# Designing a minibinder against adenosylcobinamide kinase

The target is adenosylcobinamide kinase from Bacillaceae.

Target sequence: MLIFISGGVRSGKSGVAEKVAMRDLYPDGRLLYVACGSRTDAEMDERIWHHQQRRASSGCSWTTIEKHVDIAEIDVKASDTLLIDCVTTLLANEYFRDDKPAAEAGGRITKGIVKLAKQTHTVVVVSNELSFEEPASKLTSDYMKKLGFIHQRLVQESSVAILVEHGIPIIKKGGVQCGGL

Starting binder: GVEVVELEIIERKKKGSVVYIVIAESEDGKNFPYIEEIPESEANKEKQYKIMQKAIEWAEKQLKR

The two are predicted to dock like this:
């Protein structure tokens, strides 16, 4: 199953995503937190720190994986539940990598996440909701177009899509089942 | 008015350059990306701070439109 969660920088989307991932675990299945940034990235360090604080209080055992590119290469089991945090960072890594085409970054990410969702119990994927305003540059425009493509594909493939605003989940796809999944 | 209240910054190091992706969030929840690539030899904390300031200024310009 694939669940897509988006929101602004400080929307609370990561906390919502963790709750969603924990609600309907496969018995004895792993919980995998997939950190797409590095620990030397200040924003990624903060996300990992906040996740670790919430994990300590949750009563669930999470395993953290760092995966900056090639998301499909994560070794998974059918009983796994993954939280991918986040598409914005994963696109930054894939789009600006030296060894694979930027033009195909959107396809690599979407196919990889969908593959993981088919191979596991649940994949919860987190991304940033970006403004549709005028981009600052051609580089910004190209990145925004790729992110928009990824979002559109992930929503199409998802069973549940959630927008988080001010800590409040707003169900955009999947009806009332998202709370119980 | 509406001001920028939060920032997220993503740093991507590649051969010969560093890419900064800054996302500025306004009080009303709008998120404005700003991306700049610089030579690795120019990358330091002062340059990163200047890029963050440019991202804020760009977002504020959009909010006035």
């Amino acid at each position: 199953m694939l669940i897509f969660i988006s929101g602004g920088v400080r929307s609370g989307k990561s906390g919502v995503a963790e709750k969603v991932a924990m609600r309907d675990l496969y018995p004895d299945g792993r919980l995998l937190y997939v950190a797409c940034g590095s620990r030397t990235d200040a924003e990624m360090d903060e996300r990992i720190w906040h996740h670790q604080q919430r994990r300590a209080s949750s009563g669930c055992s999470w395993t953290t994986i760092e995966k900056h590119v090639d998301i499909a290469e994560i070794d998974v089991k059918a009983s796994d539940t993954l939280l991918i945090d986040c598409v914005t960072t994963l696109l930054a890594n894939e789009y600006f990598r030296d060894d694979k085409p930027a033009a195909e970054a959107g396809g690599r990410i979407t196919k990889g996440i969908v593959k993981l969702a088919k191979q596991t119990h649940t994949v919860v994927v987190v991304s940033n909701e970006l403004s549709f305003e005028e981009p600052a540059s051609k580089l910004t425009s190209d990145y925004m177009k790729k992110l928009g493509f990824i979002h559109q594909r992930l929503v199409q493939e998802s069973s549940v899509a959630i927008l988080v605003e001010h800590g409040i989940p707003i169900i955009k796809k999947g009806g009332v089942q998202c709370g119980g999944l | 008015g509406v001001e920028v209240v939060e920032l997220e910054i993503i740093e991507r190091k590649k051969k010969g350059s560093v890419v900064y992706i800054v996302i500025a969030e306004s009080e009303d929840g709008k998120n404005f990306p700003y991306i700049e690539e610089i030579p690795e030899s120019e990358a330091n904390k002062e340059k990163q701070y200047k890029i963050m300031q440019k991202a804020i200024e760009w977002a504020e310009k959009q909010l006035k439109r």

Every structure and binding outcome here is computed rather than measured.

## Candidate 1

Problem: Do I to V at position 10, I to M at 21, N to W at 31 and E to P at 37 leave the target bound more firmly than the starting baseline does?

Solution: No, about as firmly in the prediction, so the baseline stays. Binder W31 reaches target N128 and L147 but gives up the asparagine's hydrogen bond to the backbone of target V9. The pose shifts: binder V10 and M21 trade contacts with target T88 and F96, and binder P37 settles against target L139. Gains and losses may cancel.

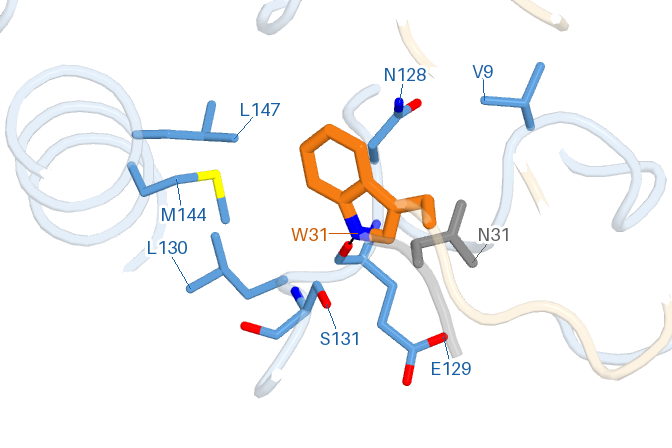
N to W at position 31 near target V9, N128, L130 and L147, with the old side chain gray, the new one orange and target residues blue. These views use one predicted model apiece and draw its polar contacts as dashes; the text goes by what most predictions agree on, which may be fewer bonds.

## Candidate 2

Problem: How would you characterise the effect on binding of E to G at position 6 with V to S at 19?

Solution: Unfavourable: predicted binding suffers, and both edits are dropped. Binder position 6 loses its salt bridge to target R10, while S19 still meets target F96. The cost may come from flexible glycine in a strand, or from a polar hydroxyl beside an aromatic ring.

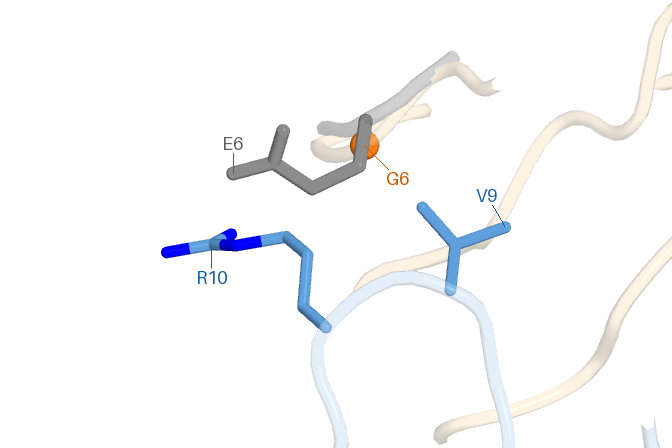
E to G at position 6, beside target V9 and R10.

## Candidate 3

Problem: Does binding survive E to Q at position 8 and Q to M at 62 intact?

Solution: Yes, and it is predicted to improve, making this the baseline. Binder E8 has a salt bridge to target R47 but sits near the negative target E43. Neutral glutamine gives up that bridge and keeps the hydrogen bond to target N128, plausibly gaining by relieving repulsion. In the binder's helix, M62 now rests against target E133, so either edit could contribute.

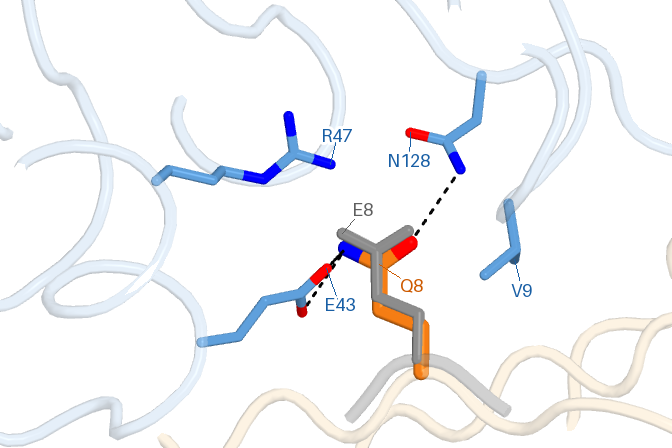
E to Q at position 8, among target V9, E43, R47 and N128.

## Candidate 4

Problem: Would one anticipate weaker binding than the baseline's from I to V at position 23 with K to L at 30?

Solution: Yes, far weaker binding is predicted, and the baseline stands. Binder position 23 still touches target V9 and L130, and position 30 only grazes target S131 either way. Binder W58 loses a hydrogen bond to the backbone of target E134, but the contacts do not explain so large a drop.

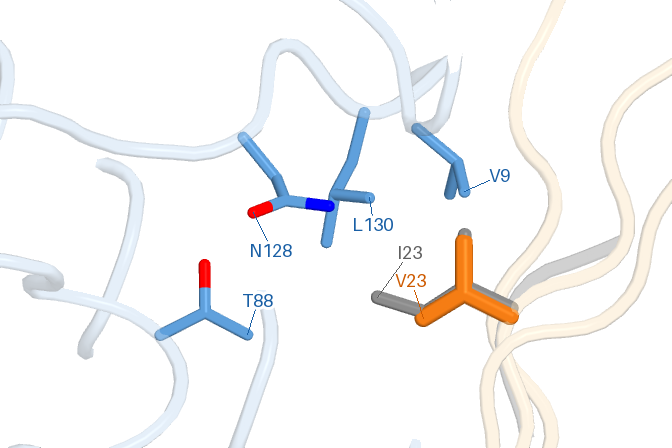
I to V at position 23, with target V9, T88, N128 and L130.

## Candidate 5

Problem: Is the target held more firmly after E to V at position 6, Q to R at 8, R to Y at 12 and E to A at 37?

Solution: No, far less firmly in the model, so none is kept. Binder V6 loses target R10, and binder Y12 loses the salt bridge to target D41. Binder R8 pairs with target D41 and E43 but approaches the positive target R47, while position 37 stays peripheral. Binder I21 also parts from target A92 and Y143. No single edit can be blamed.

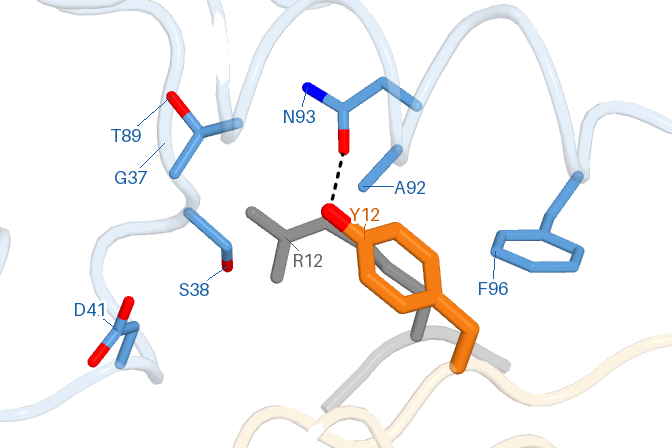
R to Y at position 12, near target D41, A92, N93 and F96.

## Candidate 6

Problem: What is the effect on binding of I to L at position 21 with P to L at 33?

Solution: Favourable: predicted binding improves, and both edits enter the baseline. Binder L21 keeps its contacts with target A92, F96 and Y143. Binder L33 retains target L130, T140 and M144 and adds Y143. Leucine may fill this largely hydrophobic patch better, and it generally suits a strand better than proline, though the edit at 21 may also help.

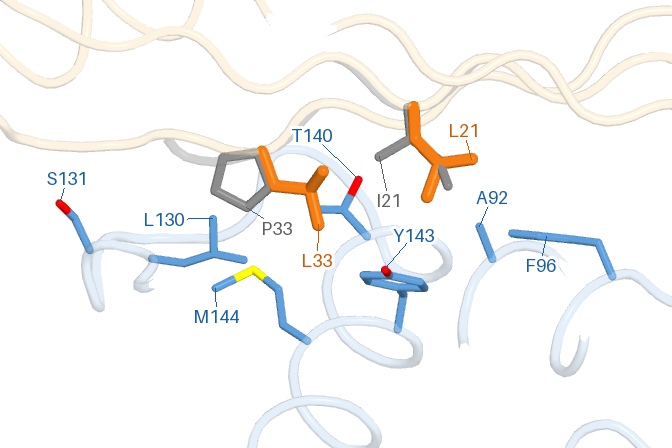
P to L at position 33 and I to L at 21, against target A92, F96, L130, T140, Y143 and M144.

## Candidate 7

Problem: Does binding survive V to A at position 19 and R to K at 65 intact?

Solution: Yes, essentially intact by prediction, though the baseline stays. The smaller binder A19 still reaches target F96. Binder K65 gains a salt bridge to target E134, perhaps worth little at a mobile chain end.

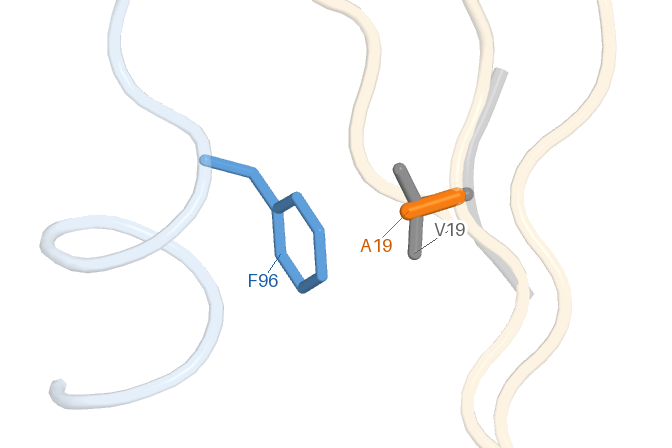
V to A at position 19, beside target F96.

## Candidate 8

Problem: Would one expect R to W at position 12 with K to R at 14 to bind less well than the baseline?

Solution: Yes, weaker binding is expected, and the pair is discarded. Binder W12 touches target N93 but loses arginine's hydrogen bond there and its salt bridge to target D41. Binder R14 gains a salt bridge to target D98, yet binder L21 separates from target A92 and F96. The bulky tryptophan may disturb neighbouring packing.

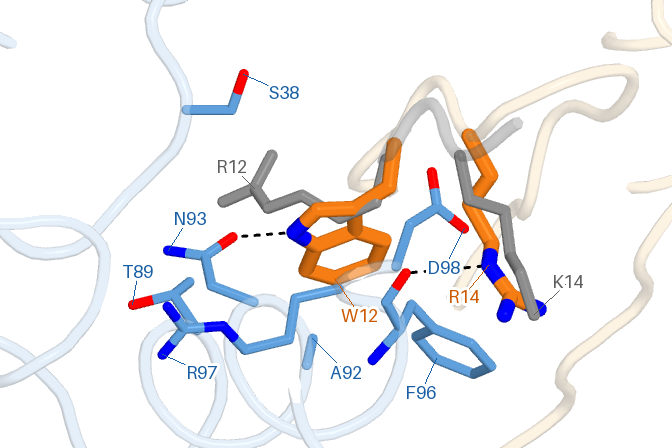
R to W at position 12 and K to R at 14, near target A92, N93, F96 and D98.

## Candidate 9

Problem: Do L to S at position 33 and W to Y at 58 give a firmer hold on the target?

Solution: No, the predicted hold is far weaker, and neither is kept. Binder S33 only brushes target L130, T140 and M144 and loses Y143, while binder L21 loses target A92 and F96. Binder Y58 remains against target A136. A small polar serine probably leaves the hydrophobic patch underfilled.

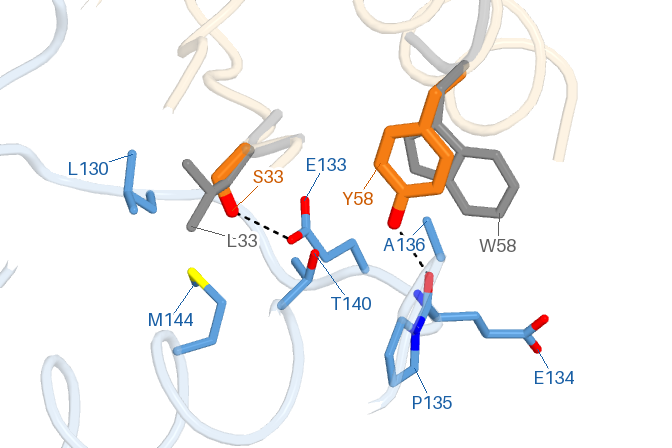
W to Y at position 58 and L to S at 33, with target L130, E134, A136, T140 and M144.

## Candidate 10

Problem: How does binding respond to K to R at position 14 with W to Y at 58?

Solution: Neutrally: computed binding is about the same, and the baseline remains. Binder R14 adds a salt bridge to target D98 and a hydrogen bond to the backbone of target F96. Binder Y58 lies against target P135 and A136, as tryptophan does. Tolerance of this pair points to W12 and S33 as the likelier liabilities in candidates 8 and 9.

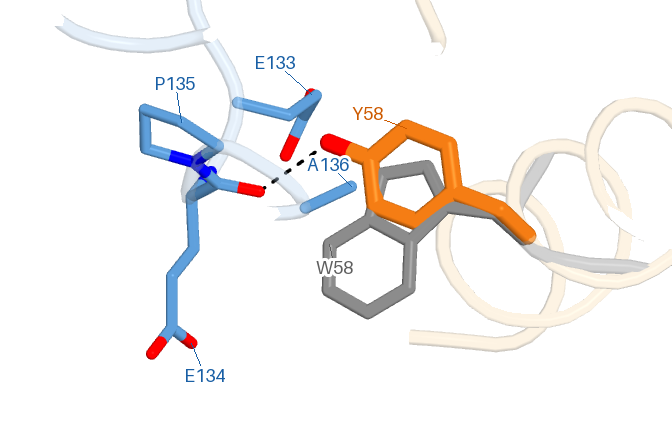
W to Y at position 58, alongside target E133, E134, P135 and A136.

## Candidate 11

Problem: Does binding withstand I to M at position 9 and R to K at 12?

Solution: Yes, it is predicted to be about unchanged, so the baseline holds. Binder position 9 hardly meets the target either way. Binder K12 lies against target N93 and F96 without arginine's salt bridge to target D41, suggesting that this bridge is dispensable.

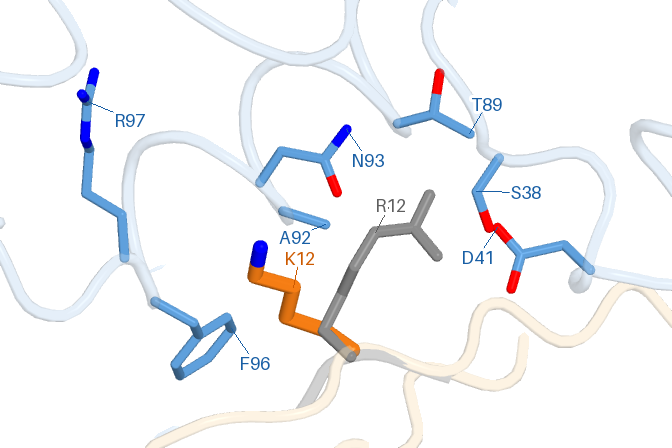
R to K at position 12, near target D41, A92, N93 and F96.

## Candidate 12

Problem: Would one anticipate poorer binding from L to N at position 33 with E to M at 37?

Solution: Yes, much poorer binding is predicted, and both are dropped. Binder N33 keeps target M144 but loses L130, T140 and Y143, and binder L21 again leaves target A92 and F96. Position 37 still only skims target L139, so a polar residue at 33 is the likely cause.

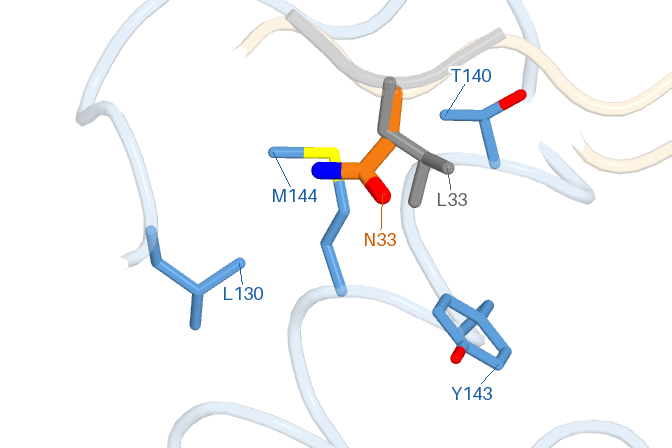
L to N at position 33, facing target L130, T140, Y143 and M144.

## Candidate 13

Problem: Is the target bound more firmly after E to A at position 6, S to T at 17, V to A at 19 and K to R at 30?

Solution: Yes, more firmly in the model, and this becomes the baseline. Binder A6 gives up the salt bridge to target R10, but the pose shifts: binder E3 takes over that bridge, and binder V5 meets target V9 and R10. Binder Q8 leaves target V9, E43 and N128. Binder T17 and R30 make little or no contact, and A19 keeps target F96. The gain may come from the new seating, with no one edit clearly responsible.

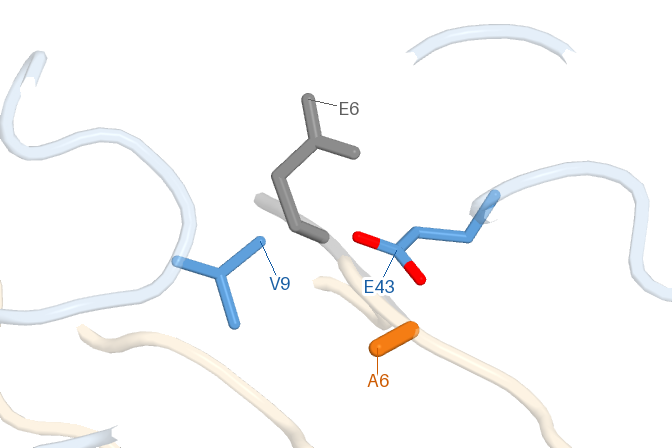
E to A at position 6 near target V9 and E43, with the old binder laid onto the new pose.

## Candidate 14

Problem: How would you characterise the effect of D to Y at position 28 with I to Q at 35?

Solution: Strongly unfavourable: predicted binding suffers greatly, so the baseline stays. Binder I35 contacts target F96, L139, T140 and Y143, whereas glutamine retains only T140 and loses the backbone hydrogen bond to it. The pose shifts, and binder E3 and V5 leave target R10. Loop position 28 scarcely reaches target H166 either way, so lost hydrophobic packing at 35 is the likelier cause.

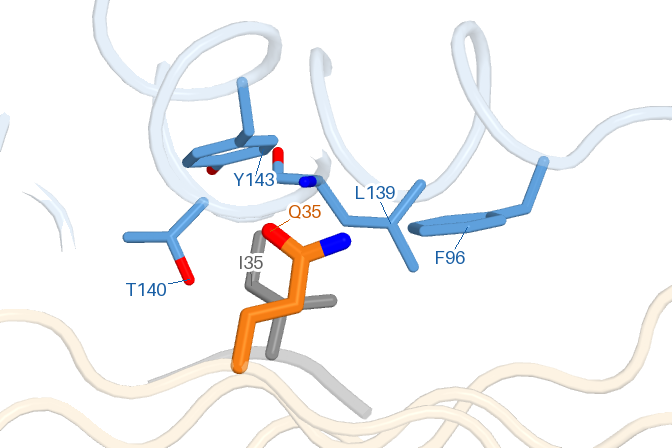
I to Q at position 35, among target F96, L139, T140 and Y143.

## Candidate 15

Problem: Does binding survive R to F at position 12 and I to M at 35 intact?

Solution: No, it is predicted to weaken sharply, and neither is kept. Binder M35 preserves isoleucine's contacts. Binder F12 adds contact with target A92 and N93 but loses the hydrogen bond to the backbone of target F96, and binder E3 loses its bridge to target R10. An aromatic at 12 may again unsettle the interface, although flexible methionine could also fit less well.

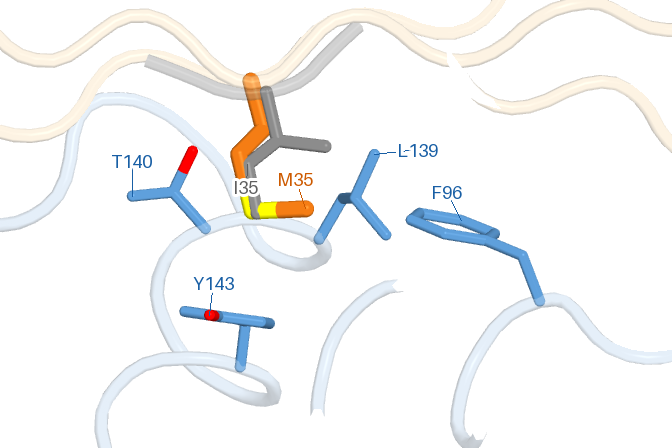
I to M at position 35, among target F96, L139, T140 and Y143.

## What the target wants

The best design is candidate 13, predicted to bind far better than the start. It carries the edits of candidates 3, 6 and 13.

Final binder: GVEVVALQIIERKKKGTVAYLVIAESEDGRNFLYIEEIPESEANKEKQYKIMQKAIEWAEKMLKR

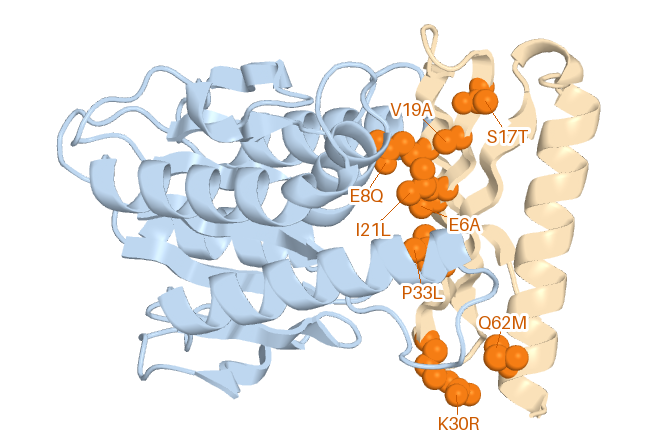
The final complex, with the target pale blue, the binder pale orange and side chains that differ from the start as orange spheres.

The predictions favour a hydrophobic strand face, with binder L21, L33 and I35 gathered around target Y143 and covering target F96, L130 and T140. Beside them, binder I23 meets target V9 and L130 and seems safest left alone, while binder N31 pairs its backbone with that of target S131.

Around this core, they favour neutral glutamine at binder position 8, arginine or lysine at 12, a small nonpolar residue at 19, tryptophan or tyrosine at 58, and an acidic side chain within reach of target R10.

They disfavour polar residues at binder positions 33 and 35 and aromatics at 12, although each of these is inferred from combined edits. Extra salt bridges at the rim bring no evident predicted gain.